Engineer: How does an antibody grip exposed strands that mix greasy side chains with free backbone groups, bordered by acidic residues? That is the problem posed by this Bacteroidota target, conserved virulence factor B first S1 domain-containing protein.

Target: MEIGKTNRLKAARTTEFGFFLVDEEGNEVLLPNAYVSEELKLDDEIDVFIYRDSENRIVATTLKPYVELEEFAYLKVNQVNKFGAFLDWGLLKDLMVPFSEQNERMEEGNSYVIFMFMDESS

Starting antibody Fv: VH: QVQLQQSGAEVKKPGESLKISCKGSGYSFTEFFIGWVRQMPGKGLEWMGIIVLERSKTRYSPSFQGQVTISADKSISTAYMQWSSLKASDTAMYYCARVGVISWSKNVIIIDGAFDIWGQGTMVTVSS VL: DIQMTQSPSTLSASVGDRVTITCRASQSKDIELAWYQQKPGKAPKLLIYQTSKLASGVPSRFSGSESGTEFTLTISSLQPDDFATYYCQQYTVIPWTFGQGTKLEIK

Computed backbone of the complex, before any changes:
């Protein structure tokens, strides 16, 4: 499975937290209950976006972000707080850009051209 | 002291290959992007494409897709544009330019898209 | 693709004049825009980025603004050094695109 992209995965098992989806190599990812439709059954194949959450865990969503890995997009800053700027990329939680990583301060309400990538140093 | 230094002028015949260079100095080369701009004699500016240096990811204007190859050698802070078979209509000034970057984060680069630093240009003349 | 249409193609003006150059986007979308100045035989120079922000070292007589799909570069009091060709560029949507240019000439 490819983190930062849409993947087609199979629903392998259920838990109290949602469905675990599996790729052809046996790697698993959680699709949380918030995204599980009433029609989803074991062995169904579904398209999900795979990303790292704020706790650095790999999770799946059925929501479609405005940008995937290695794409450009134009994203709005929803808020700025003491930690950084928070960009609306179409998911439930915003994409955070810390102050320590900004050459110029990003402003709340402004939109910016971005390029999405995966830092391989993890 | 930040600059882009381009290779010298070229005089070529139709059908010949060519690779021109753009060397960055005075800054962290791979933390920015390099774009390429064509200017035909007496004409305006045309965006040809861009390379995201850290990831070696390229995007081309549809007008230039399949016509040129944009590449880079990060170890020597140099971007390239290459033609496999030049045409007389390729006669032009070719600029490389740096794309401004507002921020780097773990998963995203925030750019302003503006070309803040330009190379001096490489004149390419293709005539039979 | 977003096309940028510049007007006028050529503008004659005198030192001290207030001049405006316009770019119009082909689509009604949020657009990030840059303005460049180019003198004969020289590389372009960035004047304005993010539609209205002045690039480093650019005199305050230059300003950028927008209204709908129209973007304007204004020179409040033209100086001799300002006679050049001006280009707008959108960089919100790939492919990025330039306007065709406006040549500002001495009257």
């Amino acid at each position: 499975m490819e983190i930062g992209k849409t993947n087609r995965l199979k629903a392998a098992r259920t838990t109290e937290f949602g469905f675990f989806l599996v790729d052809e190599e046996g790697n698993e990812v959680l699709l949380p209950n918030a995204y599980v439709s009433e029609e989803l059954k074991l062995d169904d194949e579904i398209d999900v976006f795979i990303y790292r959450d704020s706790e650095n865990r790999i999770v799946a969503t059925t929501l479609k972000p405005y940008v995937e890995l290695e794409e450009f997009a134009y994203l709005k800053v929803n808020q700025v707080n003491k930690f950084g700027a928070f960009l609306d990329w179409g998911l439930l939680k915003d994409l955070m850009v810390p102050f320590s990583e900004q050459n110029e301060r990003m402003e709340e309400g402004n939109s910016y051209v971005i390029f999405m990538f995966m830092d391989e140093s993890s | 002291q930040v600059q882009l230094q381009q290779s010298g002028a070229e005089v070529k015949k139709p059908g010949e290959s060519l690779k021109i260079s753009c060397k960055g100095s005075g800054y962290s080369f791979t933390e920015f992007f390099i774009g390429w701009v064509r200017q035909m004699p007496g004409k305006g500016l045309e965006w040809m494409g861009i390379i995201v240096l850290e990831r070696s990811k390229t995007r081309y204007s549809p007008s230039f897709q399949g016509q040129v190859t944009i590449s880079a050698d990060k170890s020597i802070s140099t971007a390239y544009m290459q033609w496999s078979s030049l045409k007389a209509s390729d006669t032009a000034m070719y600029y490389c330019a740096r794309v401004g970057v507002i921020s780097w984060s773990k998963n995203v680069i925030i750019i302003d898209g503006a070309f803040d630093i330009w190379g001096q240009g490489t004149m390419v003349t293709v005539s039979s | 693709d977003i096309q940028m249409t510049q007007s006028p193609s050529t503008l004659s003006a005198s030192v001290g004049d207030r001049v405006t150059i316009t770019c119009r986007a082909s689509q009604s979308k949020d657009i990030e825009l840059a303005w460049y100045q180019q003198k004969p035989g020289k590389a372009p120079k960035l004047l304005i980025y993010q539609t209205s922000k002045l690039a480093s070292g650019v005199p305050s007589r230059f300003s950028g603004s927008e209204s709908g799909t129209e973007f304007t570069l204004t020179i409040s009091s033209l100086q001799p050094d300002d006679f050049a060709t001006y280009y707008c560029q959108q960089y919100t949507v790939i492919p990025w695109t330039f306007g065709q240019g406006t040549k500002l000439e001495i009257k």

Analyst: All structures and binding effects here are predicted, not measured. Numbering is sequential along each chain; antibody residues are marked heavy or light, and the rest are the target's. Heavy CDR-H3 pairs with the backbone of V113, F115 and F117, while neighbouring loops cover F72 and Y74.

Engineer: What does heavy N107R + heavy I111L do in CDR-H3?

Analyst: Computed binding goes up, making this the running best. Heavy R107 keeps the backbone pairing with F117, trades a second hydrogen bond there for one to the R52 backbone, and lies against L95. Heavy L111 still contacts F72 and V113, while heavy R55 loses its E120 salt bridge. Arginine's reach may help, but neither replacement is tested alone.

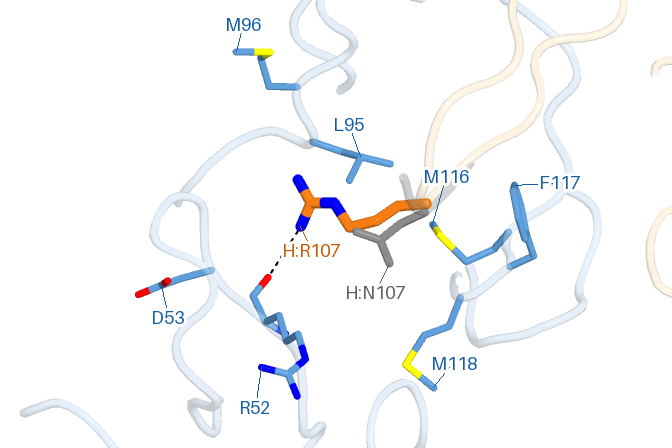
Heavy N107R near target R52, L95 and F117, with the old side chain gray, the new one orange and target residues blue. Here and below, any dashes link polar atoms that lie close in one sampled model; the text follows the consensus of the predictions, so the two can differ.

Engineer: And heavy I102Y + heavy L111W + light I94G?

Analyst: Computed binding goes down sharply. Previously, heavy I102 rested on E104 and Y112, and the other two on F72. The variant cannot be placed reliably, so contacts cannot explain the loss.

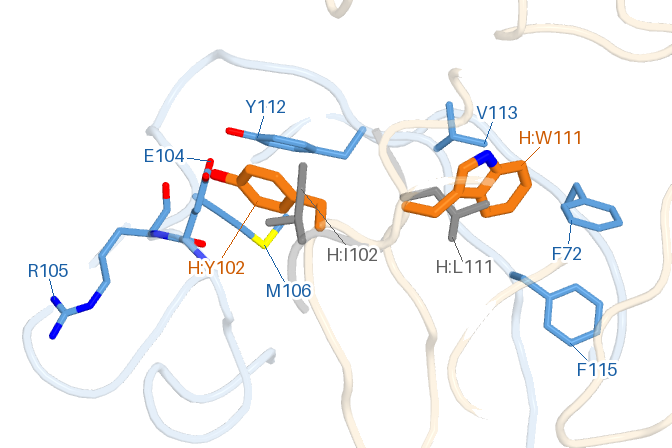
Heavy I102Y + heavy L111W near target F72, E104 and Y112.

Engineer: What about heavy S105L + light Y91W + light T92L?

Analyst: This trial sends computed binding down. Heavy L105 adds V97 to its E101 contact, light W91 sits more fully on V113, and light L92 stays on Y74. However, heavy K106 loses its backbone bond to D119 and heavy I109 its packing against F115, suggesting that added bulk displaces the loop.

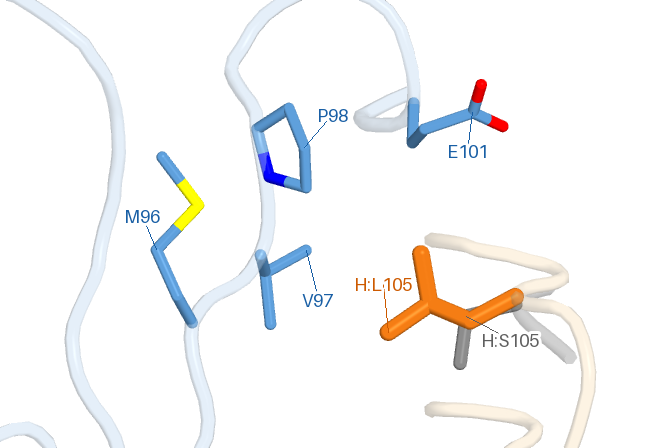
Heavy S105L beside target V97 and E101.

Engineer: What happens with heavy S103A alone?

Analyst: Computed binding goes up, and the replacement is carried forward. Alanine gives up serine's hydrogen bond to the E101 backbone but stays against Q102, and heavy E54 gains contact with F117. Perhaps that bond does not repay the cost of stripping water from the hydroxyl.

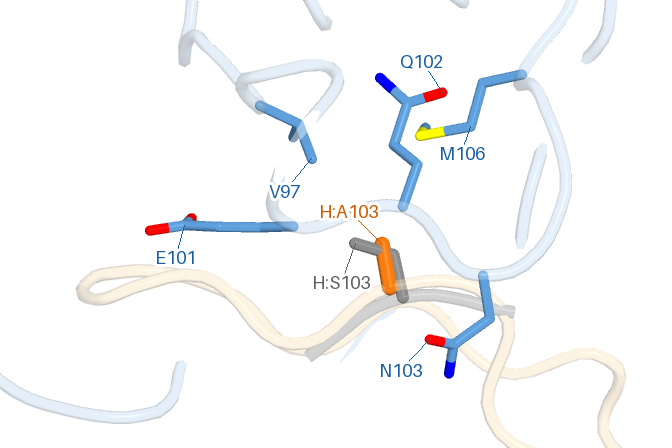
Heavy S103A beside target E101 and Q102.

Engineer: How does heavy E54R + heavy A103S + heavy L111F fare?

Analyst: Computed binding goes far down. Heavy R54 adds a D119 salt bridge, serine regains its bond, and heavy F111 spreads onto I114 and F115. Yet heavy I50 leaves F72 and heavy W104 leaves F117. Undoing the alanine probably costs something, and the ring may crowd its neighbours.

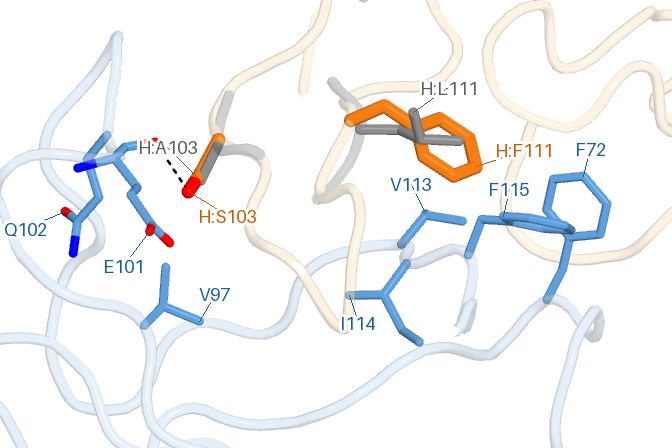
Heavy L111F + heavy A103S near target F72, E101 and V113.

Engineer: And heavy E54K + light D30E + light Y91G?

Analyst: Computed binding holds about level, so the running best stands. Heavy K54 and light G91 now only graze F117 and V113 respectively, while light E30 stays on Y74. A new hydrogen bond from light Y49 to E104 may offset the lost packing.

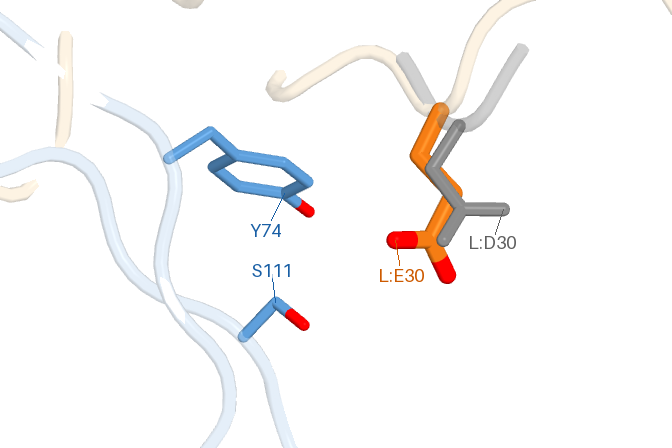
Light D30E near target Y74 and S111.

Engineer: What does light K53F do in CDR-L2?

Analyst: It leaves computed binding essentially unchanged and is not kept. The E104 salt bridge disappears and phenylalanine finds no lasting partner, so that bridge seems to contribute little.

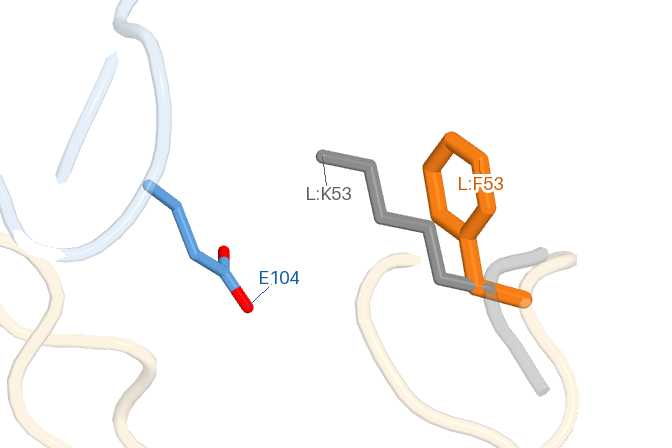
Light K53F near target E104.

Engineer: What about heavy F33L + light Y49F?

Analyst: With this pair, computed binding goes down. In CDR-H1, heavy L33 keeps F72 but loses F115, and framework residue light F49 loses a faint E104 contact. Heavy K57 also parts from E70. Leucine may be too small to span both target rings.

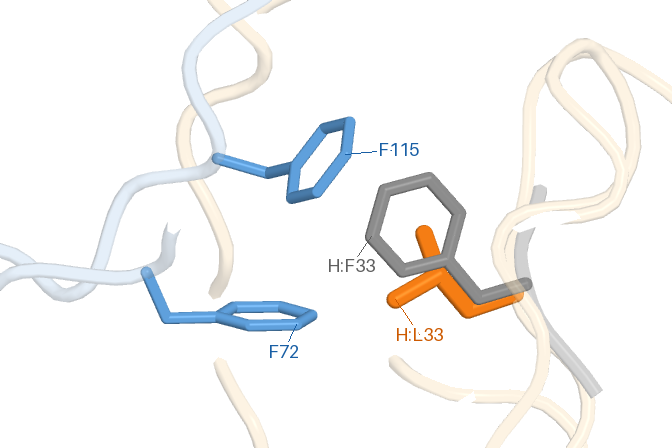
Heavy F33L beside target F72 and F115.

Engineer: And heavy K57V + heavy S105T + heavy I110V?

Analyst: Computed binding goes up, and all three join the running best. In CDR-H2, heavy V57 loses the salt bridge to E70 but still touches it and adds F115. Heavy T105 settles against V97 and E101, where serine made only glancing contact. Heavy V110 retains M106, Y112 and I114. Compact nonpolar packing plausibly helps, though the credit cannot be divided.

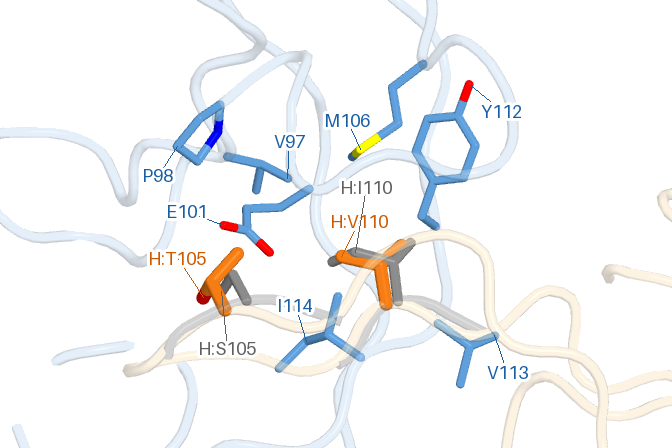
Heavy I110V + heavy S105T near target V97, E101, M106 and Y112.

Engineer: What follows from heavy F33Y + heavy K106T?

Analyst: Computed binding goes down steeply. Heavy Y33 loses F72 and scarcely reaches F115, whereas heavy T106 keeps the D119 backbone bond and adds packing there. I suspect the tyrosine hydroxyl suits this aromatic patch poorly, but the trial does not isolate it.

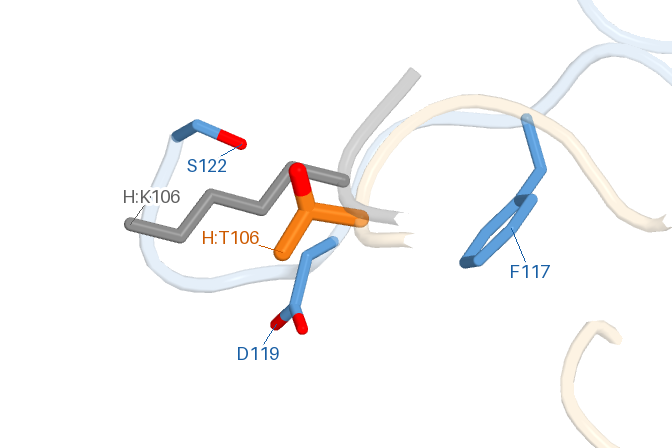
Heavy K106T near target F117 and D119.

Engineer: How about heavy T105K + heavy V108I + light Y49E?

Analyst: Computed binding goes down a long way. Heavy K105 exchanges V97 for M96 and P98, touching E101 without forming a salt bridge. Heavy I108 keeps L95 and I114. Light E49 loses tyrosine's hydrogen bond and packing with E104, and the two acids may repel.

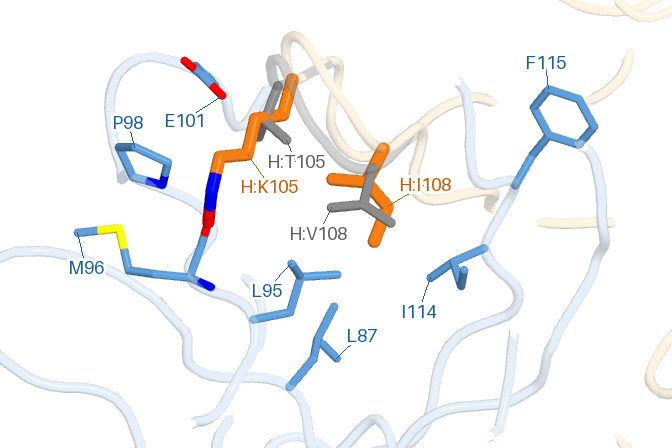
Heavy V108I + heavy T105K near target L95, P98, E101 and I114.

Engineer: And heavy L111W + light Y49N?

Analyst: Together they take computed binding far down. Heavy W111 adds I114 to leucine's contacts, but light N49 loses E104, heavy E54 leaves F117, and heavy I102 leaves M106. Either crowding by tryptophan or asparagine's shorter reach could be responsible.

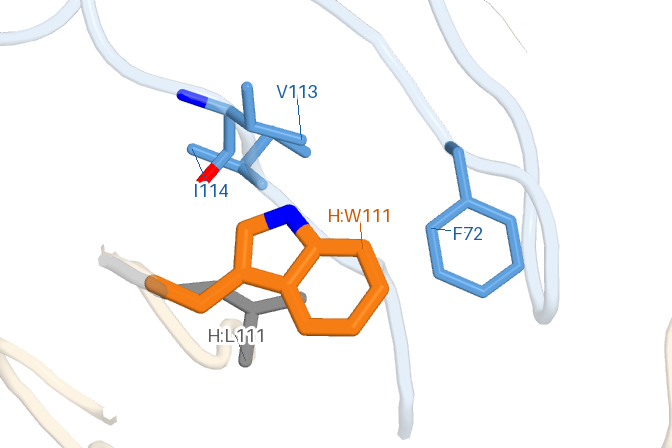
Heavy L111W beside target F72, V113 and I114.

Engineer: What does light D30Y do in CDR-L1?

Analyst: Computed binding hardly moves, and aspartate stays. Both side chains lie against Y74, as glutamate did, which suggests a tolerant position.

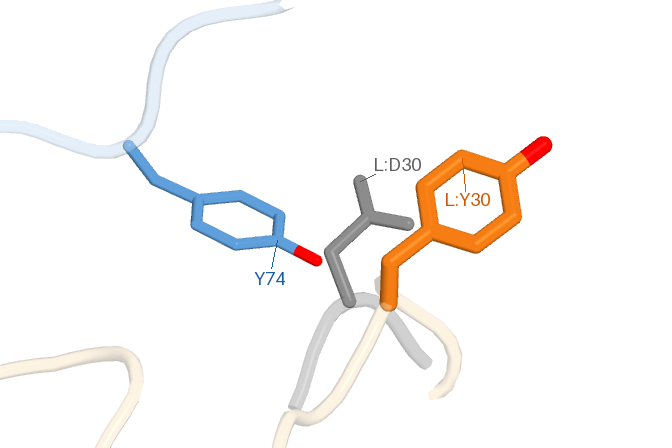
Light D30Y beside target Y74.

Engineer: What about heavy T105Y + heavy V108S?

Analyst: Computed binding goes down by a wide margin. Heavy Y105 adds M96 and P98, but heavy S108 loses I114 and only brushes L95, and heavy I109 stops packing against F115. Small, polar serine probably leaves a greasy patch poorly covered, and tyrosine's bulk may contribute.

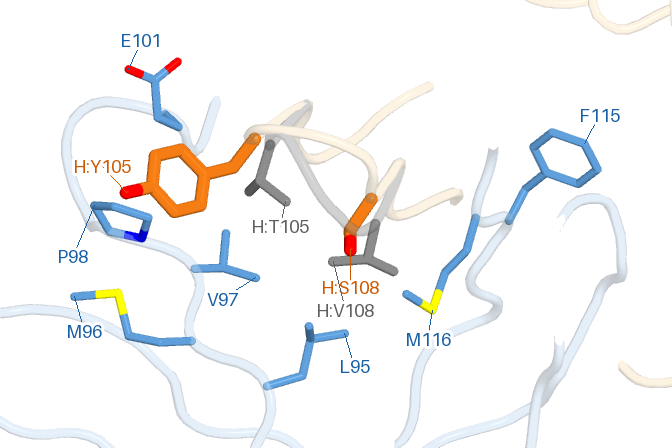
Heavy T105Y + heavy V108S near target L95, V97 and E101.

Engineer: And heavy E54R + heavy R59P + heavy L111M?

Analyst: Here computed binding goes down. Heavy R54 again bridges to D119, and heavy M111 keeps leucine's partners. Heavy P59 stays on F72 but loses the hydrogen bond to the E70 backbone. That loss may matter, as may heavy W104 leaving F117, which happens in both trials containing heavy E54R.

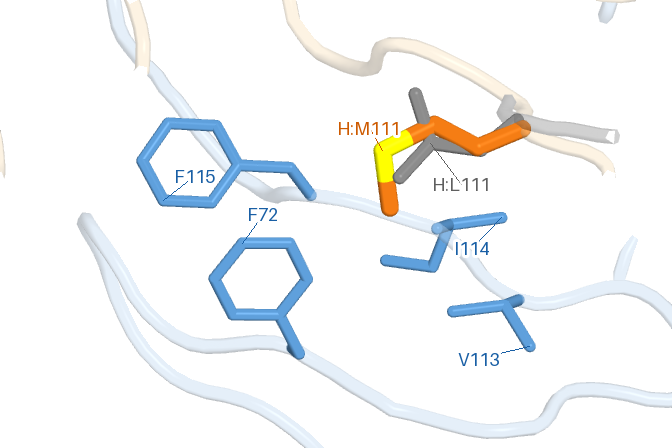
Heavy L111M beside target F72 and V113.

Engineer: Which design comes out best overall?

Analyst: The one carrying heavy K57V + heavy S103A + heavy S105T + heavy N107R + heavy I110V + heavy I111L. Its computed binding is far above the start's, and its interface is confidently predicted.

Final design: VH: QVQLQQSGAEVKKPGESLKISCKGSGYSFTEFFIGWVRQMPGKGLEWMGIIVLERSVTRYSPSFQGQVTISADKSISTAYMQWSSLKASDTAMYYCARVGVIAWTKRVIVLDGAFDIWGQGTMVTVSS VL: DIQMTQSPSTLSASVGDRVTITCRASQSKDIELAWYQQKPGKAPKLLIYQTSKLASGVPSRFSGSESGTEFTLTISSLQPDDFATYYCQQYTVIPWTFGQGTKLEIK

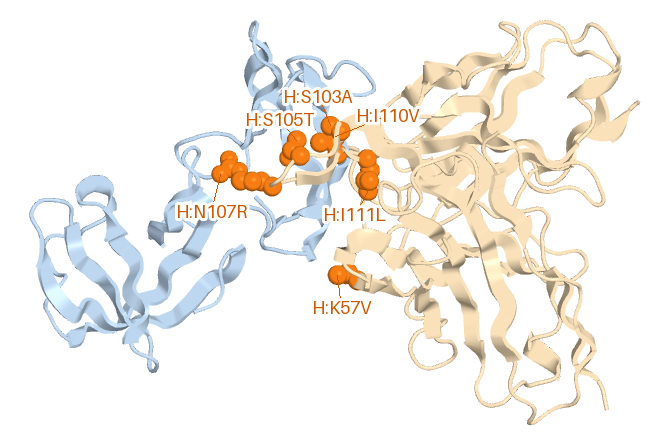
The whole final complex, with the target pale blue, the binder pale orange and side chains that differ from the start as orange spheres.

Engineer: So what does this target want from a binder?

Analyst: The predictions favor a CDR-H3 whose backbone pairs with F117, F115 and V113 through heavy R107, heavy I109 and heavy L111. Moderate aliphatic side chains at heavy 108 through 111 cover the hydrophobic strands, while heavy F33 spans F72 and F115. They also favor alanine at heavy 103, the only gain isolated, and, as a group, compact residues at heavy 57, heavy 105 and heavy 110. Light 30 and light 53 appear tolerant.

On the less certain evidence of combined replacements, they disfavor aromatics at heavy 111, large side chains at heavy 105, serine at heavy 108, and replacing heavy F33 or light Y49. Snug packing and intact backbone pairing appear to matter more to computed binding than salt bridges to the acidic border.